The starting design is an antibody Fv modelled against a DUF6907 domain-containing protein from Streptomyces albidoflavus. All structures and binding effects described here come from computation, not measurement.

Target sequence: MSERIVRIRTVDHGTIETPCPGWCTEDHENDPFPTYRVDIDHKGPDTSIPVPTSSGPRTLLTTTLTRRPFTELATGTGTFVNVEIDGDWYPMGPAGLDAMAAGLVEAAVALRRTARHLAALQARERRR

Starting Fv: VH: QVQLQQSAAELARPGASVKMSCKASGYTFTFYYMHWIKQRPGQGLEWIGYIRVSTGPTEYNQKFRDKTTLTADKSSSTAYMQLSSLTSEDSAVYYCARHKPSYRSDFYWGQGTLVTVSA VL: QAVVTQESALTTSPGETVTLTCRSSTGAVKNGKGVNWVQEKPDHLFTGLIGGRFRLRPGVPARFSGSLIGDKAALTITGAQTEDEAIYFCALGYKLHWVFGGGTKLTVL

Co-folded model of the target and the binder:
Amino acid sequence: MSERIVRIRTVDHGTIETPCPGWCTEDHENDPFPTYRVDIDHKGPDTSIPVPTSSGPRTLLTTTLTRRPFTELATGTGTFVNVEIDGDWYPMGPAGLDAMAAGLVEAAVALRRTARHLAALQARERRR
Amino acid sequence: QVQLQQSAAELARPGASVKMSCKASGYTFTFYYMHWIKQRPGQGLEWIGYIRVSTGPTEYNQKFRDKTTLTADKSSSTAYMQLSSLTSEDSAVYYCARHKPSYRSDFYWGQGTLVTVSA
Amino acid sequence: QAVVTQESALTTSPGETVTLTCRSSTGAVKNGKGVNWVQEKPDHLFTGLIGGRFRLRPGVPARFSGSLIGDKAALTITGAQTEDEAIYFCALGYKLHWVFGGGTKLTVL
Repeated sequence: MSERIVRIRTVDHGTIETPCPGWCTEDHENDPFPTYRVDIDHKGPDTSIPVPTSSGPRTLLTTTLTRRPFTELATGTGTFVNVEIDGDWYPMGPAGLDAMAAGLVEAAVALRRTARHLAALQARERRR
Repeated sequence: QVQLQQSAAELARPGASVKMSCKASGYTFTFYYMHWIKQRPGQGLEWIGYIRVSTGPTEYNQKFRDKTTLTADKSSSTAYMQLSSLTSEDSAVYYCARHKPSYRSDFYWGQGTLVTVSA
Repeated sequence: QAVVTQESALTTSPGETVTLTCRSSTGAVKNGKGVNWVQEKPDHLFTGLIGGRFRLRPGVPARFSGSLIGDKAALTITGAQTEDEAIYFCALGYKLHWVFGGGTKLTVL
């Protein structure tokens, strides 16, 4: 996808022009909330994974394509996926995402085993 | 898991200074701004300011600019707020809270530090 | 200086939908990027609920949602629960500054 040039207001470098990737959904030009240049980010759509609970659905994690073109942080200026869990975020590359996915598969198997065990216990309780 | 552990309650006399701390754990300290908020009984919340802990820039509510100094130590993941020239109006609970203004985050709050200023 | 105004108190019942509002003295709230909602429970337990662009904090029940209604920001609780009884603050961003509203005490009877 081609990148477009956007105008972004900064508190420390005035208004700058910078490429915005086609996957970015941020409305940089109509943002009334300026930021430092080093904190400029491009973000794709959020993908949230819900889980049901007795108190209603809750978000387990959220993934978002992210790039920070001027960052001084160790994440670097390239594209990564920002994974948010419980209000905190973790930058991930493809291998990290694959490892996280593997862990979630193992968790799902464990939950299904627990559900069968509970069902058996409940059935015994009803026969008494 | 994220924690913001604030320092113990302070008892001070008018005219003194106090410096309180906010130690962060469970997340990357330099990815967030550290904000400070004042709560007096029955008076709601007042935003004091923030420090961009990665590089040091600060921003203050005009009301607190001559009252407060915000600092941070990246090596210990600790933010500090100093209040100077204390008066009884500075008696309050003070919270640290992390946040990113340009990101879709919410405020994550510490447990608060009570400051009592009495003659 | 900007003033952020909230209802001082609201009463609802379990299962009902209630909406809290947040008004800026400087004009209409134009998007959710500078809007945050925070819950206070005893003793001084502050929990973020809604972040910028009305993003629901992970782990917060889905019955909570943020929106714009007219020229105000709004927090809606769809199907209120007794544990939702609390004080709710909005915080509005103005450039690099934040201003908290006075808080709304929600009673669930």

Numbering is sequential along each chain, not by an antibody scheme. Binder residues are marked VH or VL, and unmarked residues belong to the target.

The Fv sits on an acidic surface of loops and strands. VH Arg52 forms a salt bridge with Asp39, VH Arg98 with Asp88, and VH Arg104 with Glu26 and Asp46. VL Lys33 pairs with Glu26 and Asp31, and VL Arg55 with Asp46 and Glu84. Among these charges, VH Tyr33 and VH Tyr50 pack against Tyr36, VH Phe31 against Leu73, and VH Lys100 against Trp89. Each step modifies the best design so far, called the parent.

In the first step, VH F31Y with VL R55N produces looser predicted binding than the parent. The variant has no reliable pose, so only the old contacts can be read. VH Phe31 in CDR-H1 rests on Leu73, where tyrosine would add a polar hydroxyl. VL Arg55 in CDR-L2 bridges Asp46 and Glu84, which a short, neutral asparagine probably cannot do. Either change could be responsible, and neither is kept.

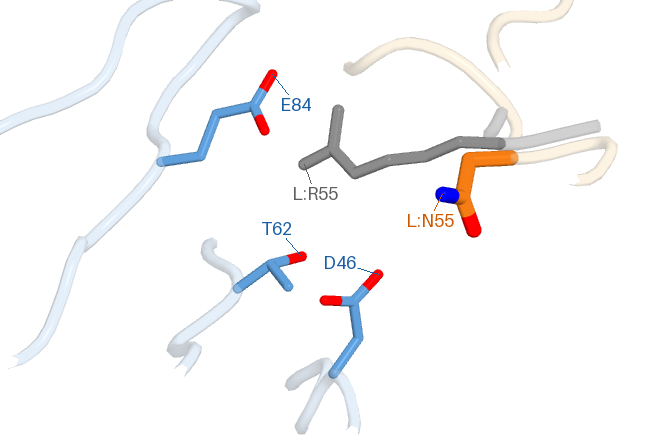
VL R55N near target Asp46, Thr62 and Glu84, with the variant overlaid on the parent's pose (old side chain gray, new one orange, target blue). Throughout, dashed lines are the polar contacts of just the one model drawn; the text follows the consensus of the predictions, so the two can differ.

One would expect the VH F31L, VH S102R variant to bind about as tightly as the parent. VH Leu31 only grazes Leu73 and Arg68. In CDR-H3, VH Arg102 replaces a marginal serine, forming salt bridges with Asp31 and Asp41, hydrogen-bonding to the Phe33 backbone and packing on Thr35. VL Lys33 stops packing on Asp31. Gains and losses may cancel, and the parent stays.

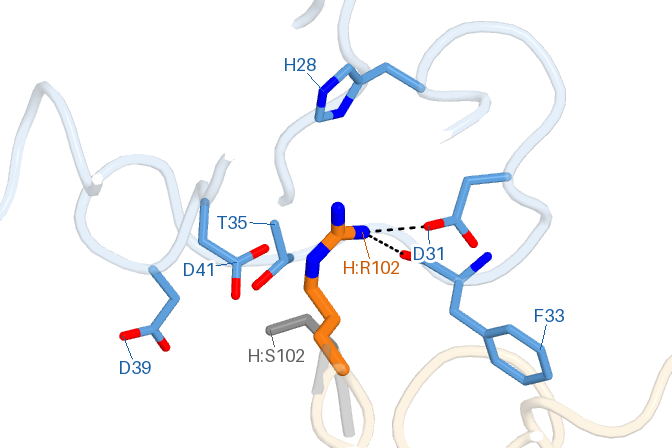
VH S102R with target Asp31, Phe33, Thr35 and Asp41.

The VH S54A, VH K100Y variant is predicted to be a better binder than the parent. VH Tyr100 in CDR-H3 keeps the lysine's packing on Trp89 and adds a hydrogen bond to Asn82, a combination suited to an aromatic ring with a hydroxyl. VH Ala54 in CDR-H2 just brushes Glu72, where the serine had no steady contact. The pose shifts: VH Tyr32 gains a hydrogen bond to the Trp89 backbone, while VH Arg52 loses its salt bridge with Asp39. Both substitutions are carried forward.

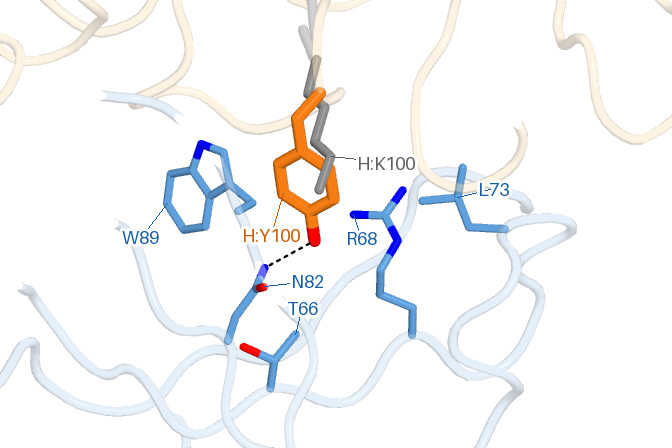
VH K100Y with target Asn82 and Trp89, the old binder overlaid on the new pose.

Given VH Y32I and VL R55F, the model would expect greatly diminished binding. No dependable pose emerges. In the parent, VH Tyr32 in CDR-H1 packs on Trp89 and hydrogen-bonds to its backbone, while VL Arg55 engages Thr62 and Glu84. Both replacements are nonpolar and cannot make these side-chain hydrogen bonds or the salt bridge. As in the first step, removing VL Arg55 accompanies a decline, though again not in isolation. The pair is dropped.

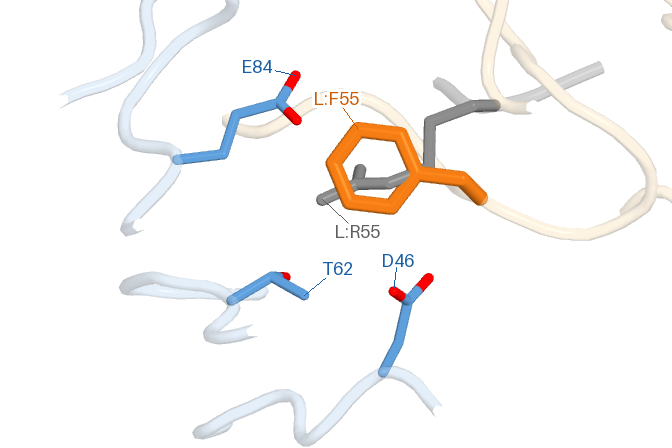
VL R55F with target Asp46, Thr62 and Glu84.

With VH P57V and VH P101Y, predicted binding comes out stronger than for the parent. VH Val57 in CDR-H2 packs on Tyr36, whereas the proline merely skimmed Glu72. VH Tyr101 in CDR-H3 retains the contact with Leu73, and its larger ring also lies against Asp39. The VH Tyr50 hydrogen bond to Tyr36 and the VH Arg52 salt bridge with Asp39 are gained. Fuller coverage of this patch plausibly explains the result, and both substitutions enter the parent.

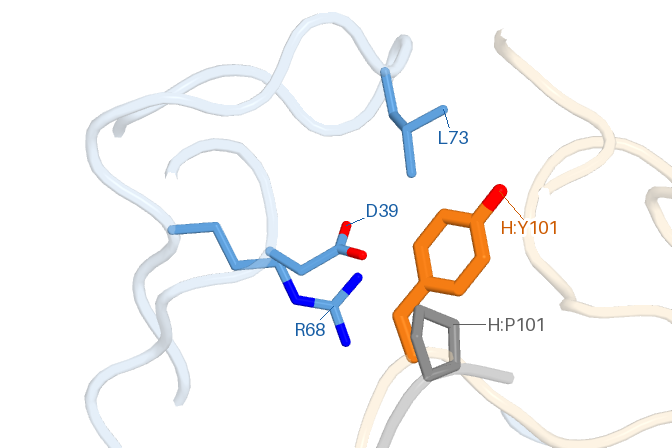
VH P101Y with target Asp39, Arg68 and Leu73.

Predicted binding with VH T55S and VH D106S improves. Position 55 in CDR-H2 stays at the fringe of Glu72 with either residue. VH Asp106 in CDR-H3 lay close to the like-charged Glu84, and the serine makes no steady contact, so relief of repulsion is the likelier explanation, although the two changes are not separated. VH Ser105 now packs on Trp89, and VL Arg55 hydrogen-bonds to Thr64. Both are retained.

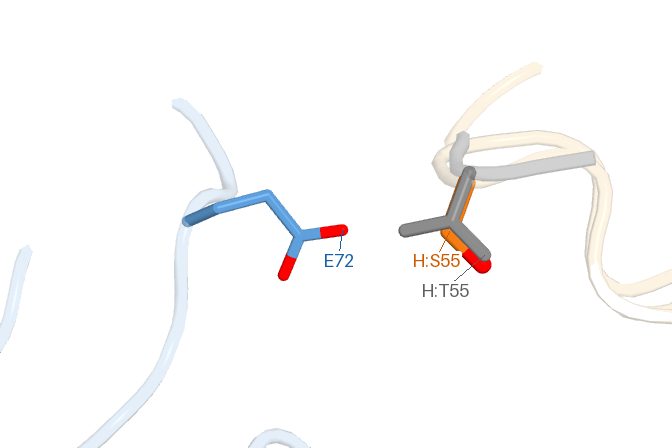
VH T55S beside target Glu72.

VH Y33H with VH R98Y produces much looser predicted binding than the parent. VH His33 in CDR-H1 keeps the hydrogen bond to Asp39 but loses the tyrosine's bond to Thr35 and its packing on Tyr36. VH Tyr50 also lets go of Tyr36. At the base of CDR-H3, VH Tyr98 still bonds to the Gly87 backbone but has no charge to pair with Asp88. Separate parts of the interface are affected, and the variant is set aside.

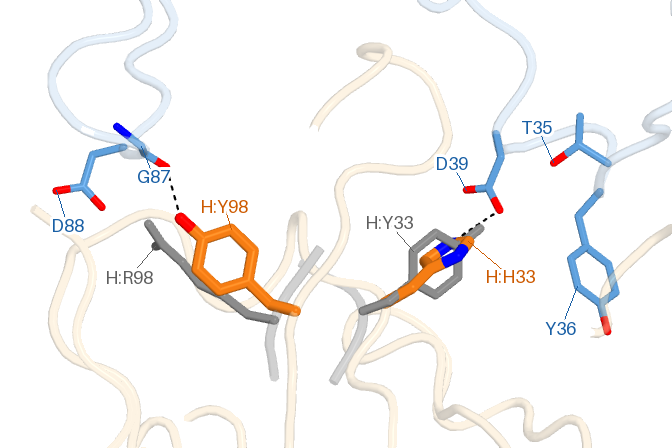
VH R98Y and VH Y33H with target Thr35, Tyr36, Asp39, Gly87 and Asp88.

One would expect the VH G26P, VL G93L variant to bind roughly as tightly as the parent. VL Leu93 in CDR-L3 packs on Phe33, which the glycine hardly reached, while VH Pro26 in CDR-H1 gives up a glancing contact with Asp88. The new hydrophobic contact may be offset by packing lost elsewhere, including VH Phe31 on Thr75 and VH Tyr100 on Asn82. The parent is unchanged.

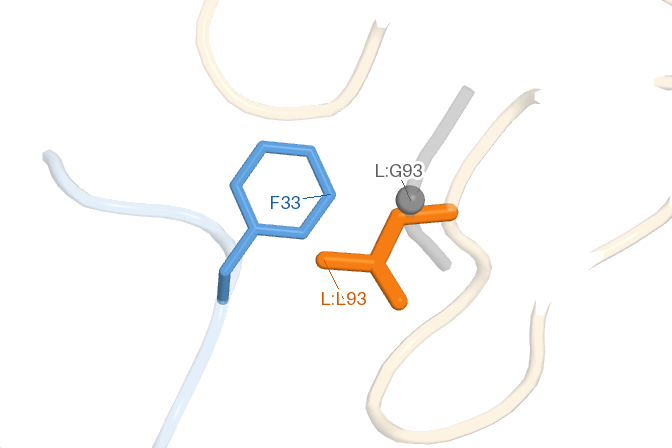
VL G93L beside target Phe33.

The VH F31V, VH Y33H variant is modelled as a far worse binder than the parent. Its pose is too uncertain to yield contacts. In the parent, VH Phe31 spans Leu73, Thr75 and Pro91, a surface that valine is probably too small to cover. Leucine was tolerated there in an earlier pair, however, and VH Y33H has already accompanied a large decline, so the blame cannot be assigned to the valine. Neither is adopted.

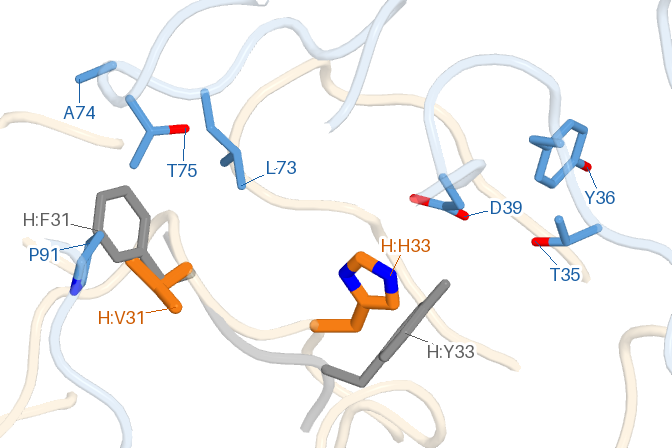
VH F31V and VH Y33H with target Thr35, Tyr36, Asp39, Leu73, Thr75 and Pro91.

Given VH S55G, the model would expect essentially unaltered binding. Glycine, like serine, makes only passing contact with Glu72, which suggests that the serine hydroxyl contributes little. The parent keeps its serine.

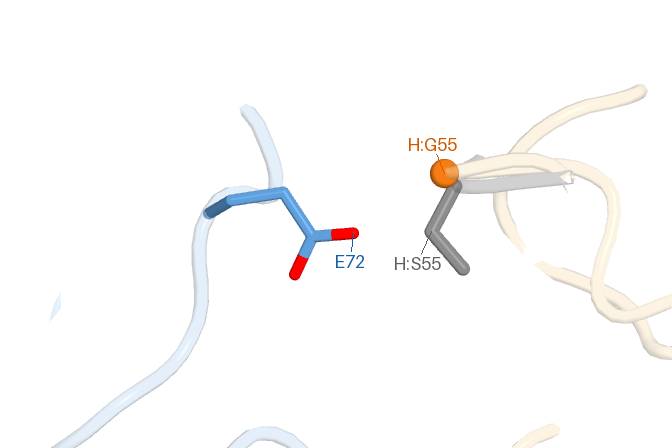
VH S55G beside target Glu72.

With VH Y100N, predicted binding comes out weaker than for the parent. The asparagine still packs on Trp89 but neither packs against Asn82 nor hydrogen-bonds to it. Neighbouring CDR-H3 contacts also go, including the VH Tyr101 backbone bond to Arg68 and VH Tyr103 packing on Phe33 and Lys43. This single substitution shows that the tyrosine matters, probably because it reaches both Trp89 and Asn82 and steadies the loop. VH Tyr100 stays.

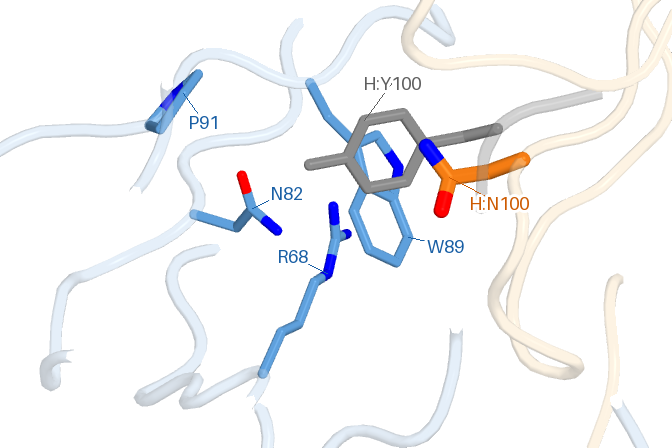
VH Y100N with target Arg68, Asn82, Trp89 and Pro91.

Predicted binding with VH Y33R and VH R104H worsens sharply. VH Arg33 forms a salt bridge with Asp39, but it and VH Tyr50 both lose their packing on Tyr36. In CDR-H3, VH His104 packs and hydrogen-bonds with Lys43 while giving up the arginine's salt bridges with Glu26 and Asp46. Each variant lacking VH Tyr33 has fared much worse, which suggests that engaging Asp39 cannot replace the ring's contact with Tyr36, although each carries a second change. The pair is discarded.

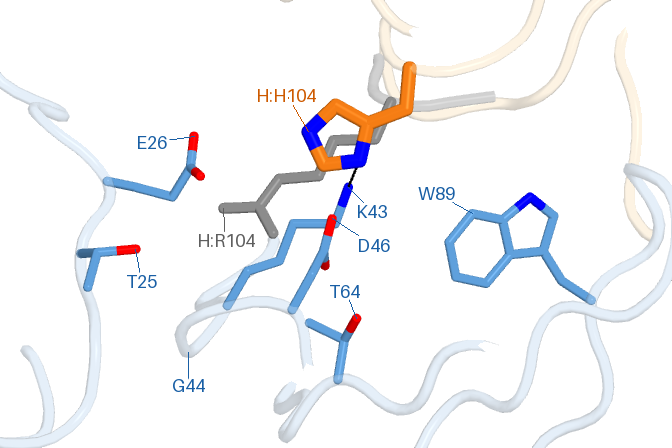
VH R104H with target Glu26, Lys43, Gly44 and Asp46.

VL N31Q with VL K33L, both in CDR-L1, produces far looser predicted binding than the parent. VL Gln31 loses the asparagine's packing on Pro32. VL Leu33 packs on Phe33 but cannot replace the lysine's salt bridges with Glu26 and Asp31. The pose shifts, and VH Phe31 leaves Leu73. This acidic loop appears to favor a positive partner over a hydrophobic one, and the parent stands.

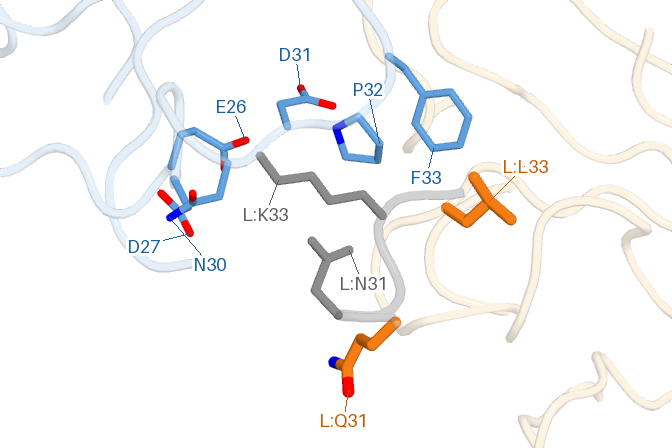
VL K33L and VL N31Q with target Glu26, Asp31, Pro32 and Phe33.

One would expect the VH Y101R, VL P58K variant to bind much more weakly than the parent. VH Arg101 gains a salt bridge with Asp39 but loses Leu73 and sits near the like-charged Arg68. VL Lys58 in CDR-L2 pairs with Asp86 at the expense of the proline's packing on Thr59, Leu61 and Glu84. The new salt bridges apparently do not repay the lost packing, and neither substitution is kept.

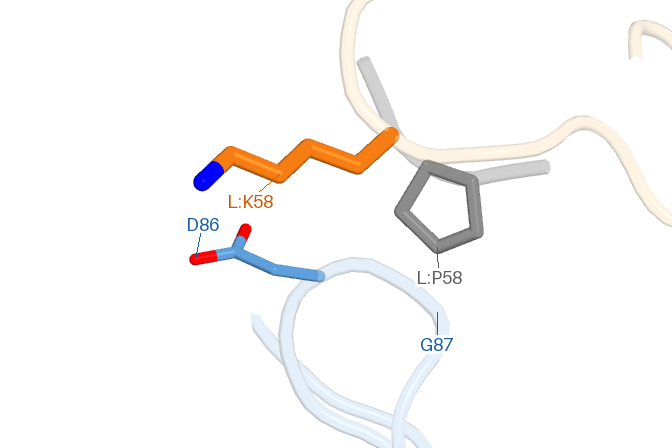
VL P58K with target Asp86 and Gly87, the old binder overlaid on the new pose.

The VH Y27K, VH S55K variant is predicted to be a worse binder than the parent. VH Lys55 forms a salt bridge with Glu72, while VH Lys27 in CDR-H1 loses the tyrosine's slight contact with Asp88. These local changes do not explain the decline. It may reflect losses elsewhere, such as VH Tyr32 bonding to the Trp89 backbone and VH Tyr50 packing on Tyr36. The parent remains.

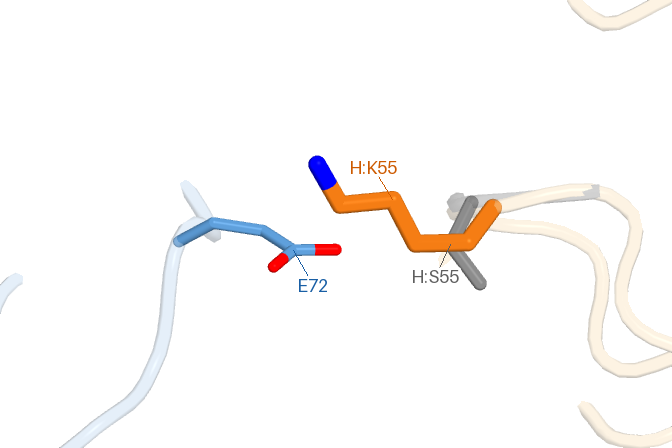
VH S55K beside target Glu72.

Given VH R104Q, the model would expect improved binding. The glutamine gives up the salt bridges with Glu26 and Asp46, but hydrogen-bonds to Asp46, keeps the packing on Lys43 and adds packing on Trp89. A neutral amide may suit this mixed-charge site because it can engage Asp46 without placing a positive charge beside Lys43. Reduced charge may not suffice, since histidine, in its paired variant, engaged neither Asp46 nor Trp89. The substitution is carried forward.

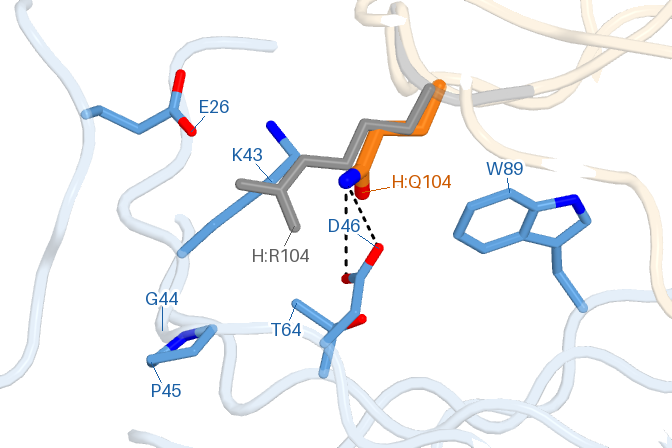
VH R104Q with target Glu26, Lys43, Asp46 and Trp89.

With VH E59K and VH Y101Q, predicted binding comes out far weaker than for the parent. VH Lys59 in CDR-H2 makes no steady contact, where the glutamate lightly touched Tyr36. VH Gln101 still packs on Asp39 but loses Leu73 and the backbone hydrogen bond to Arg68, and VH Ser102 and VH Ser105 come away from Trp89. Arginine at VH position 101 also lost Leu73, which points to the value of the ring, though neither replacement is tested alone. The pair is not taken up.

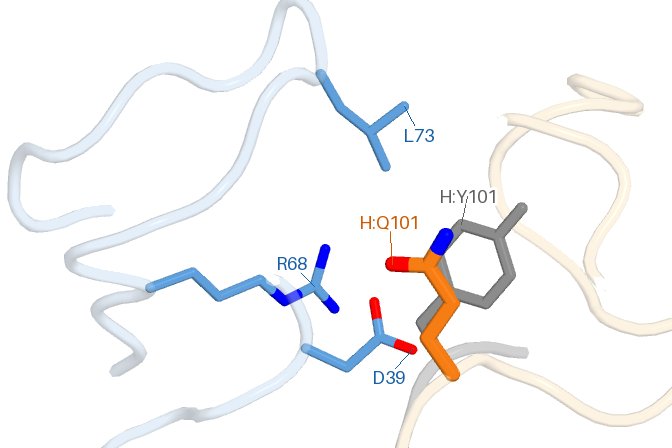
VH Y101Q with target Asp39, Arg68 and Leu73.

The best design overall carries VH S54A, T55S, P57V, K100Y, P101Y, R104Q and D106S, with VL unchanged. It is predicted to bind far better than the starting Fv, and its interface is modelled with confidence.

Final Fv: VH: QVQLQQSAAELARPGASVKMSCKASGYTFTFYYMHWIKQRPGQGLEWIGYIRVASGVTEYNQKFRDKTTLTADKSSSTAYMQLSSLTSEDSAVYYCARHYYSYQSSFYWGQGTLVTVSA VL: QAVVTQESALTTSPGETVTLTCRSSTGAVKNGKGVNWVQEKPDHLFTGLIGGRFRLRPGVPARFSGSLIGDKAALTITGAQTEDEAIYFCALGYKLHWVFGGGTKLTVL

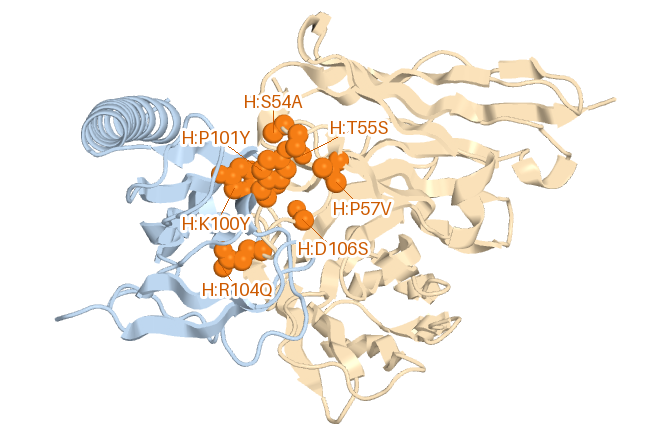
The final complex, with the target pale blue, the binder pale orange and side chains that differ from the start as orange spheres.

The predictions favor a binder that covers the target's exposed hydrophobic residues with aromatic rings. Tyrosine at VH 100 reaches Trp89 and Asn82, and tyrosine at VH 101 spans Leu73 and Asp39. VH Tyr33 and VH Tyr50 meet Tyr36, joined by VH Val57, while VH Tyr32 holds Trp89 and VH Phe31 covers Leu73, Thr75 and Pro91. Around these, the models favor keeping the positive residues that already meet carboxylates: VH Arg52 at Asp39 and Glu72, VH Arg98 at Asp88, VL Lys33 at Glu26 and Asp31, and VL Arg55 at Asp46 and Glu84. Neutral polar residues are favored at VH 104, between Lys43 and Asp46, and at VH 106, while VH 55 accepts serine or glycine. Only the preferences at VH 100 and 104 and the tolerance at VH 55 rest on single substitutions. The predictions discourage an acidic side chain near Glu84, extra positive charge beside Arg68 or Lys43, and trading established packing, such as that of VH Tyr33, VH Tyr101 or VL Pro58, for a new salt bridge.